The target is the ribosomal processing cysteine protease Prp from Erysipelotrichaceae.

Target sequence: MIHIAVNESNHRIVDLEIKGHAGSDVYGHDLVCAVVSGIGTGLCNALDELCGVKDIVVEEGHISIHIQHPSERTELILRTGLIQLQTAMEANRKFIIIKISEV

Starting nanobody, numbered sequentially along the chain: QVQLQESGGGLVQPGGSLRLSCAASGFTFSDYNMRWYRQAPGEEREFVAFISDDGSQTNYADSVKGRFTISRDNGKNTLYLQMNSLKPEDTAVYFCVAQPRFSRPSWGQGTQVTVSS

Structure prediction before any mutation:
């Protein structure tokens, strides 16, 4: 199960976290993990290169993004990434959970 | 091939200081932005600090701002982390990373920092 947690503050995303993976023990989970990982790492690189976001962790089974200074630019990029993750979830509901919270 | 070796960890009392080093080889060190990460037992890895390839830009996690200083010496192919005013919550294994883009990071073995009385 892949868990995606999004925290918002003042209508802007301030944290996005992707945890877990489909595991090596279930056929077909590798494809879902590949989709989510591709969206997640691409989002990290876009935030880093276009917005100077540096508080980023990428490791096996865990992606974490913290936005120190939310802006219109970071929000647009993050919201695009969230829409892509939601698209993947709608196609793979058994494997992906997205929770959005106000902080 | 990127090779990174962290050192300088140890046991220190709260309020103390340590200086971590990361010796780099197998690549042109001055072309790479560098980061420090840490991982406490039972916790996920977290970002600590960033420095650009020429050293002109730095960024810190909020939890370490004002206490930690990242620096580099491109002539010695070495990255540094000066850690002052250490607290028990800074106890972790510290890792340096050379990564021009997020994809599959190459992690070193890390160096243990323990802050306790």
């Amino acid at each position: 199960m892949i868990h995606i947690a999004v925290n918002e503050s003042n209508h802007r995303i301030v944290d996005l976290e992707i945890k877990g993976h489909a595991g090596s023990d279930v056929y077909g989970h590798d494809l879902v993990c590949a989709v989510v990982s591709g969206i997640g790492t691409g989002l990290c690189n876009a935030l880093d290169e276009l917005c100077g976001v540096k508080d980023i962790v990428v490791e096996e089974g865990h992606i974490s993004i913290h936005i120190q200074h939310p802006s219109e630019r970071t929000e647009l990029i993050l919201r695009t990434g969230l829409i892509q993750l939601q698209t993947a979830m709608e196609a793979n509901r058994k494997f992906i959970i997205i929770k959005i919270s106000e902080v | 091939q990127v090779q990174l070796q962290e050192s300088g960890g140890g046991l220190v009392q709260p309020g103390g200081s340590l200086r971590l080093s990361c010796a780099a080889s197998g690549f042109t060190f001055s072309d790479y932005n560098m980061r420090w990460y840490r991982q406490a037992p039972g916790e996920e890895r977290e970002f600590v600090a960033f420095i650009s390839d020429d050293g002109s830009q730095t960024n810190y996690a909020d939890s370490v701002k004002g206490r930690f200083t990242i620096s580099r010496d491109n002539g010695k192919n070495t990255l540094y982390l000066q850690m002052n005013s250490l607290k028990p919550e800074d106890t972790a294994v510290y890792f340096c990373v050379a990564q021009p883009r997020f994809s599959r990071p190459s992690w070193g073995q890390g160096t243990q920092v323990t802050v306790s009385s």

All structures and binding effects described here are computed, and none has been measured.

The first mutant carries F50E, in CDR2 of the binder, where F50 rests against target K54. Its predicted classification is strongly affinity-reducing, and the starting design remains the incumbent, the best design so far. No reliable binding geometry emerges. Although glutamate could pair with lysine, the ring probably offers something more useful: a broad surface for the lysine's hydrocarbon stem.

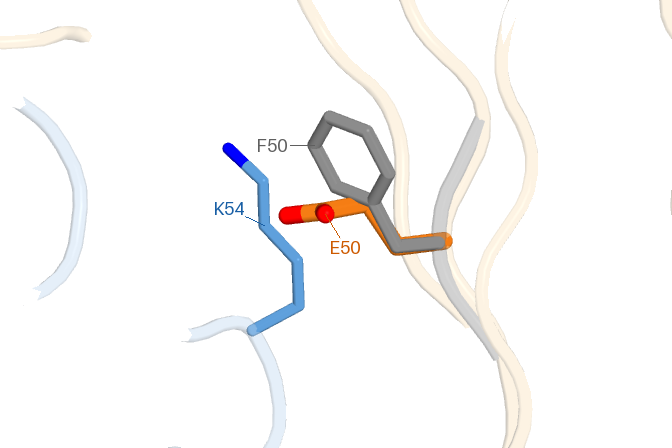
F50E laid onto the starting pose near target K54, with the old side chain gray, the new one orange and target residues blue. The close-ups each come from a single predicted structure, whose polar contacts are dashed; some don't hold up in repeat predictions, and the text doesn't count them.

In CDR3, F102V replaces a ring that touches target C44, N45, D48, I56 and V58, at a position whose backbone hydrogen-bonds to N45. For this variant, predicted affinity falls far below the incumbent's. The model cannot place the binder with confidence. Valine is hydrophobic too, but is probably too short to span this patch.

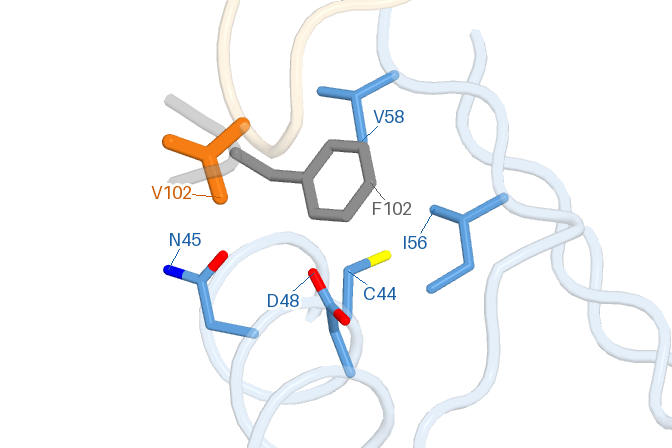
F102V with target C44, N45, D48, I56 and V58.

R35F/S103T pairs edits in CDR1 and CDR3. Binder R35 forms a salt bridge with target D48 while lying near the like charge of K54, and binder S103 only grazes target V58. The variant's computed affinity decreases sharply, and no dependable pose is found. Loss of the charged group at 35 is a plausible cause, though the edits cannot be separated.

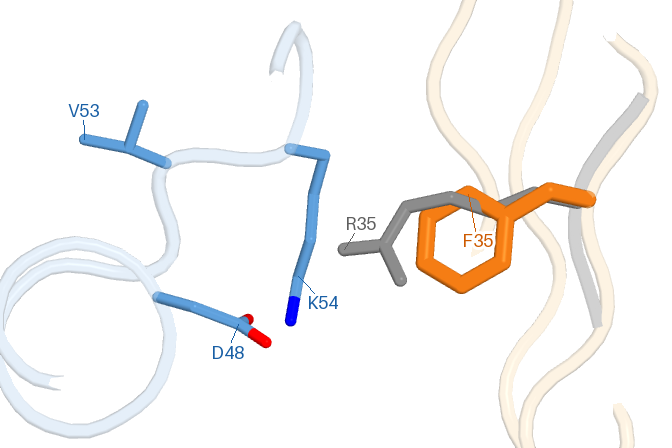
R35F laid onto the starting pose, with target D48, V53 and K54.

F102H puts a different ring in place of the phenylalanine lying across target C44, N45, D48, I56 and V58. Once it is introduced, the predicted interaction weakens greatly. The binder's placement is uncertain. Histidine is smaller and more polar, so it may be a poor partner for the nonpolar I56 and V58.

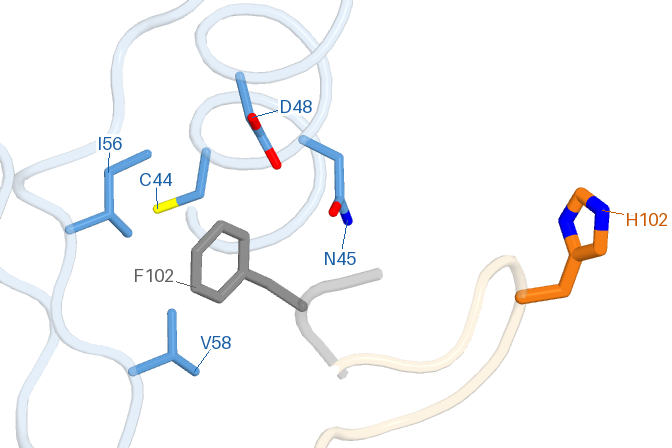
F102H with target C44, N45, D48, I56 and V58.

R35K/N59Q alters the arginine paired with target D48 and a CDR2 asparagine that touches target K54 and hydrogen-bonds to Q68. Assuming the binder acquires both edits, the complex is expected to be more stable, and this mutant becomes the incumbent. The pose shifts. Binder K35 hydrogen-bonds to the backbone of target K54 and I56, while binder Q59 reaches the backbone of target G52 and still touches K54.

Elsewhere, binder Y37 gains a hydrogen bond to target D55 but loses its packing against I56. Binder D62 gains hydrogen bonds to target Q68, and binder E44 gives up its bonds to target K19 and H62. The new arrangement may suit the exposed backbone of this target segment better, but neither edit can be credited alone.

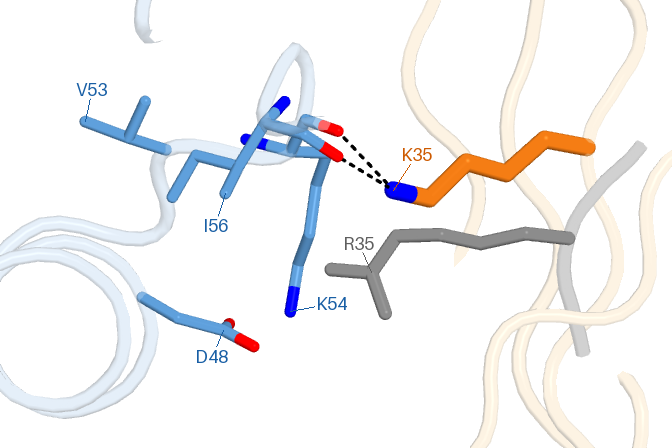
R35K with target D48, V53, K54 and I56.

F102Y adds a hydroxyl to a ring that, in the shifted pose, leans on target N45. Once this edit is made, the predicted interaction is preserved at about the same level, and the incumbent stays. Y102 keeps that contact and hydrogen-bonds to target E49. The six-membered ring probably does the same job, while the new bond may only repay the cost of displacing water.

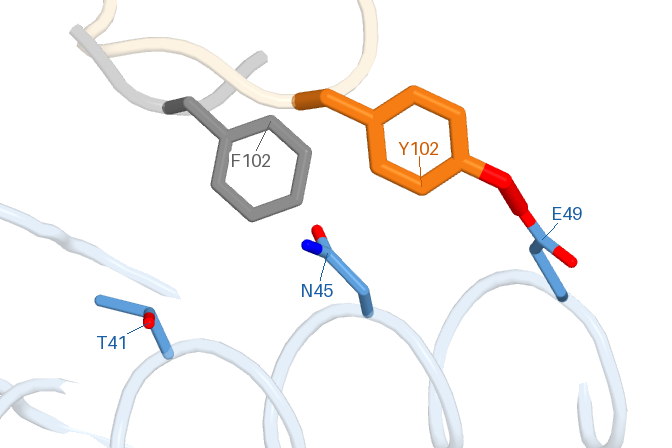
F102Y with target T41, N45 and E49.

The next mutant is F50I/P105I, replacing the ring against target K54 and a CDR3 proline against target V58. Its predicted classification is strongly affinity-reducing. No convincing complex forms in the model. Branched isoleucine could fit poorly at either site, and the pair does not reveal which matters more.

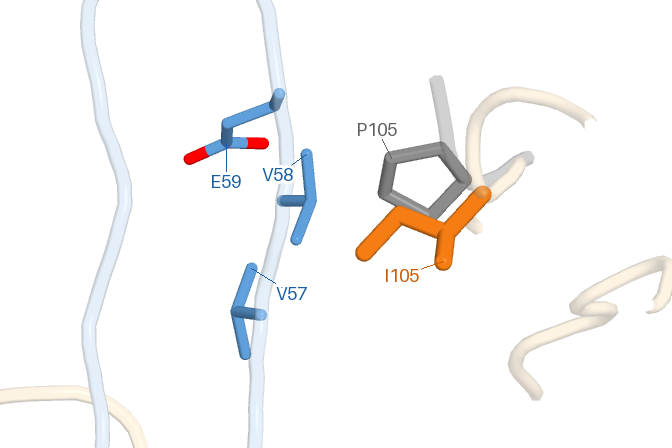
P105I laid onto the incumbent's pose, with target V57, V58 and E59.

P105R changes only the proline beside target V58. For this variant, expected affinity falls steeply relative to the incumbent, and the pose is unresolved. Target E59 is nearby, but a long, charged side chain may be hard to accommodate where the loop approaches the target's strand.

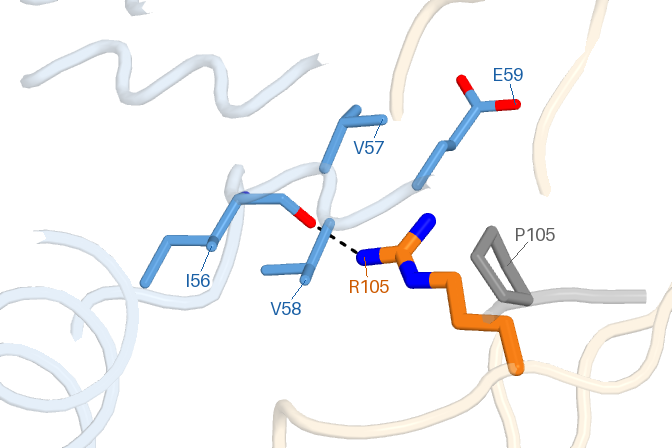
P105R with target I56, V57, V58 and E59.

K35R/P105K exchanges the lysine bonded to the backbone of target K54 and I56, along with the proline touching V58. The variant's predicted affinity decreases, so the incumbent is kept. Binder R35 regains its salt bridge to target D48 and bonds to the backbone of K54, though close to that residue's positive charge. Binder K105 finds no lasting partner.

The pose shifts again: the binder's Y37 and E44 recover their earlier contacts, while the bonds from its Y37 to target D55 and its D62 to target Q68 disappear. This reversal suggests that position 35 helps set the pose, although either edit could cause the decline.

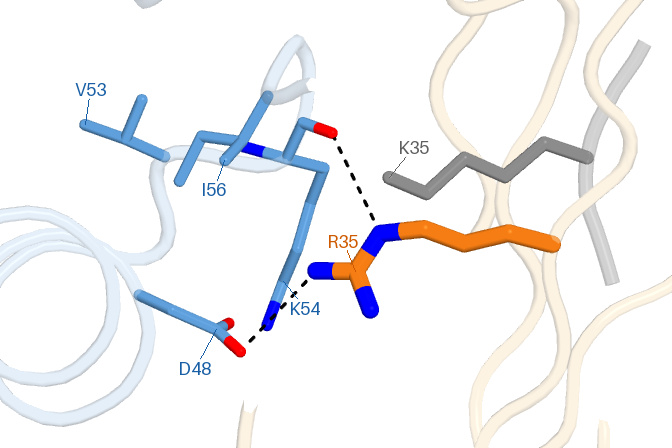
K35R with target D48, V53, K54 and I56.

R104Y replaces a CDR3 arginine that lies along target E59 and E60 and forms a salt bridge with E60. Once it is introduced, the modelled interaction strengthens, and the mutant becomes the incumbent. Y104 covers both glutamates and also reaches target V58. A broad, rigid ring seems to gain more from packing here than a flexible arginine gains from an ion pair.

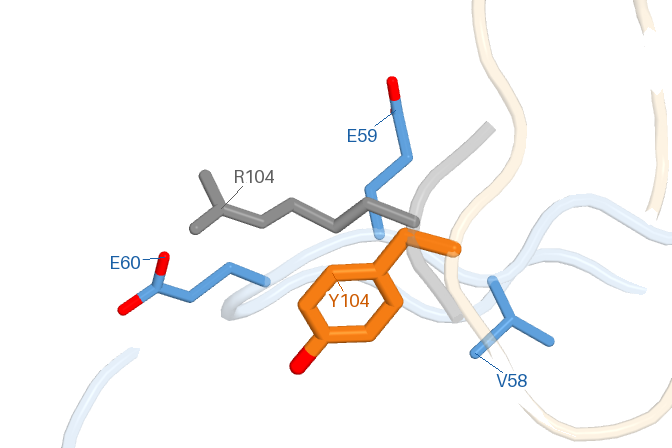
R104Y with target V58, E59 and E60.

Y104L substitutes an aliphatic side chain for the ring spanning target V58, E59 and E60. Assuming the binder acquires it, the complex is predicted to be less stable, so tyrosine stays. L104 touches V58 and E59 but not E60, and renewed contact between binder F102 and target N45 does not make up the difference. Reach and shape probably matter here as well as hydrophobicity.

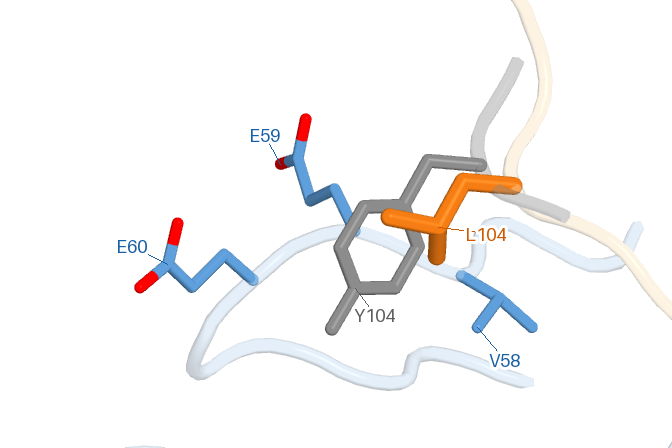
Y104L with target V58, E59 and E60.

K35T/F50I alters the lysine bonded to the backbone of target K54 and I56, together with the ring against K54. Once these edits are made, the predicted interaction is severely undermined, and the model settles on no trustworthy pose. Threonine may be too short to reach the backbone, and isoleucine lacks a flat face. Either could be responsible.

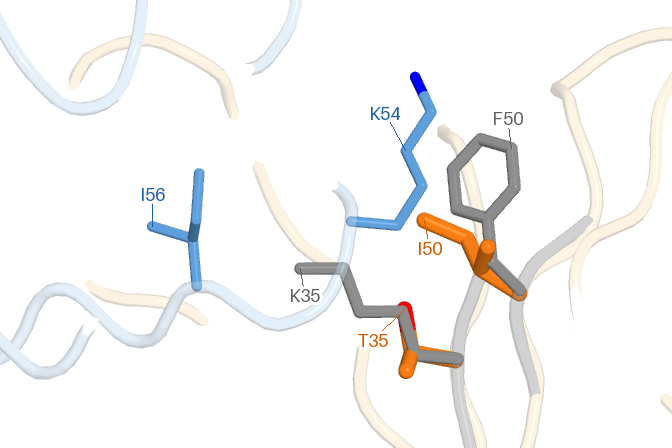
K35T/F50I laid onto the incumbent's pose, with target K54 and I56.

The K35Q mutant changes just the lysine that bonds to the backbone of target K54 and I56. Its predicted classification is strongly affinity-reducing. No well-defined complex emerges. Glutamine can donate hydrogen bonds, but it is shorter and neutral, which suggests that the site wants a long, positive side chain near the backbone carbonyls and target D48.

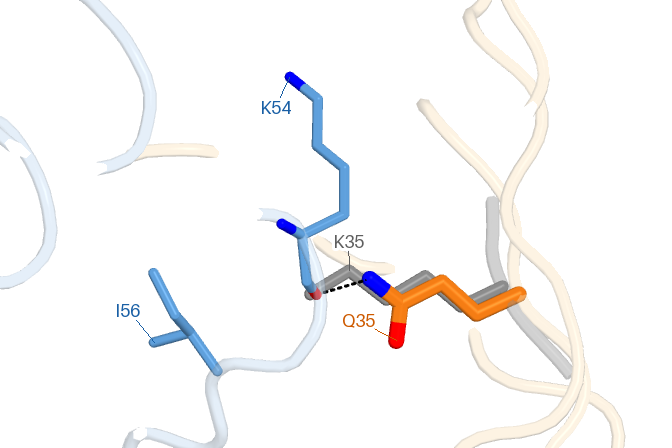
K35Q with target K54 and I56.

F50L/R101N replaces the ring against target K54 and the CDR3 arginine that forms a salt bridge with target E49. For this variant, computed affinity falls far below the incumbent's, and the binding geometry is in doubt. Asparagine cannot supply the ion pair and leucine may cover K54 less well, but their separate costs are unknown.

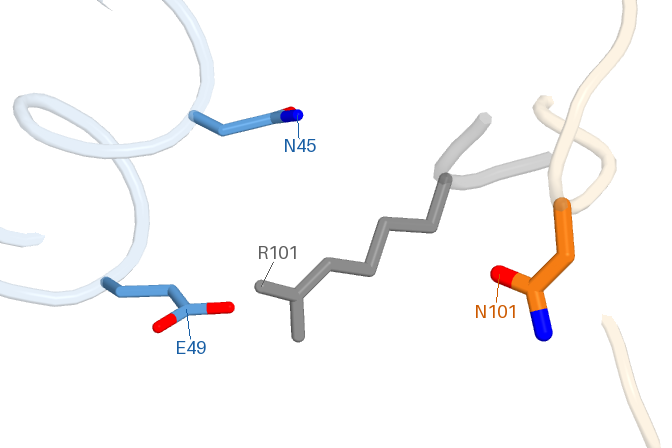
R101N laid onto the incumbent's pose, with target N45 and E49.

P105A removes a proline that now only brushes target V58 and E59. The variant's predicted affinity increases, and it takes over as the incumbent. The backbone of binder A105 hydrogen-bonds to that of target V58, and binder Q99 gains a bond to the V58 backbone too. Proline has no amide hydrogen to donate. Alanine supplies one, probably without the crowding that a longer side chain would bring.

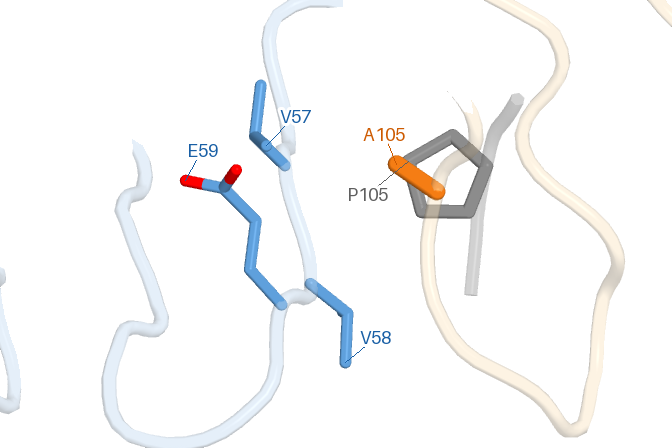
P105A with target V57, V58 and E59.

S103N enlarges a CDR3 residue in only marginal contact with target V58. Once it is introduced, the predicted interaction persists essentially unaltered, and the incumbent keeps its serine. N103 is just as peripheral, so its amide probably has little to engage.

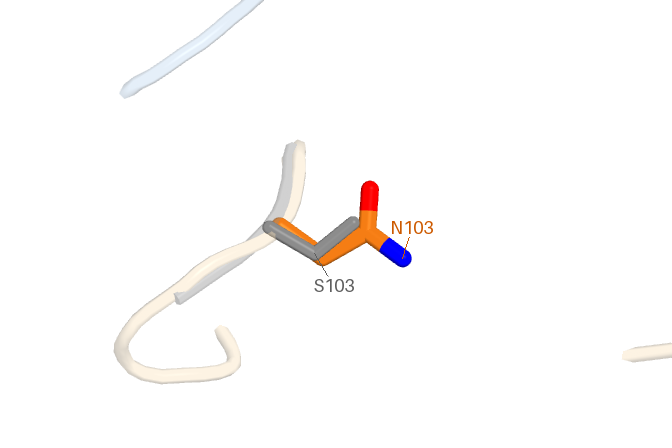
S103N, with no target residue close enough to be drawn.

F50R puts a positive side chain in place of the ring against target K54. Assuming the binder acquires this edit, the complex is expected to be much less stable. R50 still touches K54 but brings like charges together. Hydrogen bonds from binder Q59 to the backbone of target G52, and from the backbone of binder Y60 to target Q68, are lost. Repulsion plausibly disturbs this part of the interface.

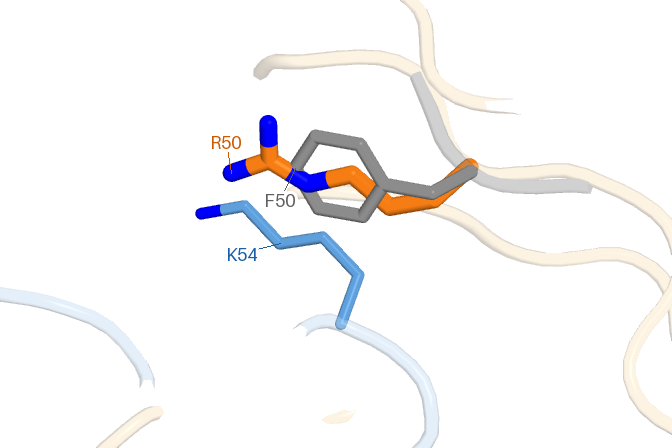
F50R with target K54.

F50M offers target K54 a flexible, nonpolar side chain instead of the ring. Once it is made, the predicted interaction is undermined, though less than with either charged replacement, and the incumbent stands. M50 still touches K54, so the contacts alone do not explain the loss. A rigid aromatic face may simply support the lysine better.

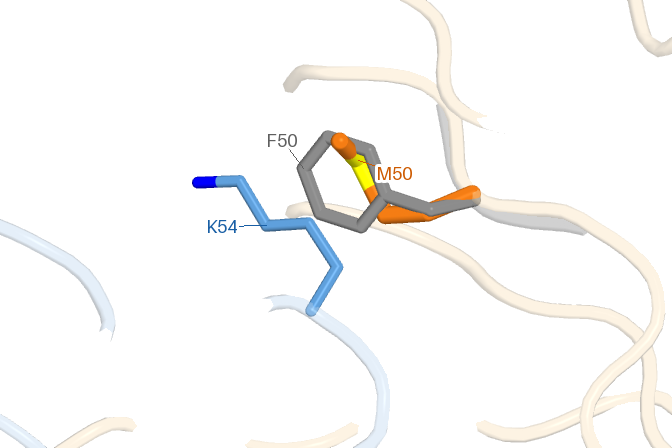
F50M with target K54.

The best design overall carries R35K/N59Q/R104Y/P105A. It is predicted to bind far better than the starting nanobody, with a confidently modelled interface.

Final sequence: QVQLQESGGGLVQPGGSLRLSCAASGFTFSDYNMKWYRQAPGEEREFVAFISDDGSQTQYADSVKGRFTISRDNGKNTLYLQMNSLKPEDTAVYFCVAQPRFSYASWGQGTQVTVSS

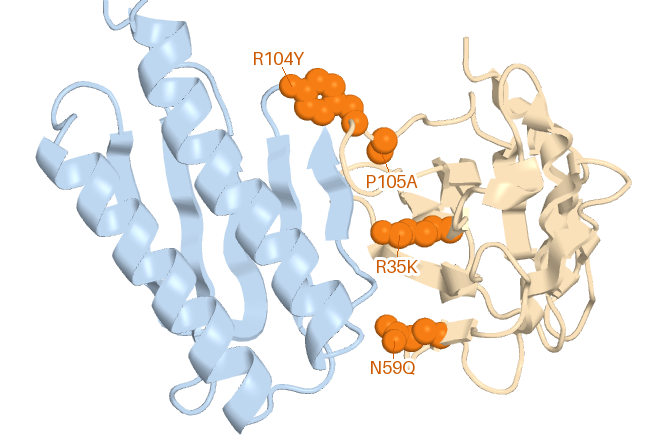
The final complex, with the target pale blue, the binder pale orange and side chains that differ from the start as orange spheres.

The predictions favor a binder that follows the target from G52 to E60, bonding to its backbone and covering its side chains. Around target K54, they favor lysine at binder position 35 and glutamine at 59, adopted together, for backbone hydrogen bonds, and phenylalanine at 50 for packing. Around target V58 to E60, they favor tyrosine at binder position 104 and a small residue with a free backbone amide, such as alanine, at 105, supported by Q99.

At the target's helix, binder R101 pairs with E49, although its value is not tested alone. Binder position 102 accepts phenylalanine or tyrosine despite making no steady contact in the final model, and 103 tolerates serine or asparagine. The binder's Y37, R45, F47 and W107 complete the contacts along target K54 to H62, while its Y60 and D62 hold target Q68.

The predictions argue against charged or aliphatic replacements at binder position 50, a shorter, neutral residue at 35, valine or histidine at 102, leucine at 104 and a long, charged side chain at 105. On this surface, they favor backbone hydrogen bonds and well-fitted aromatic rings over simply placing an opposite charge beside each charged target residue.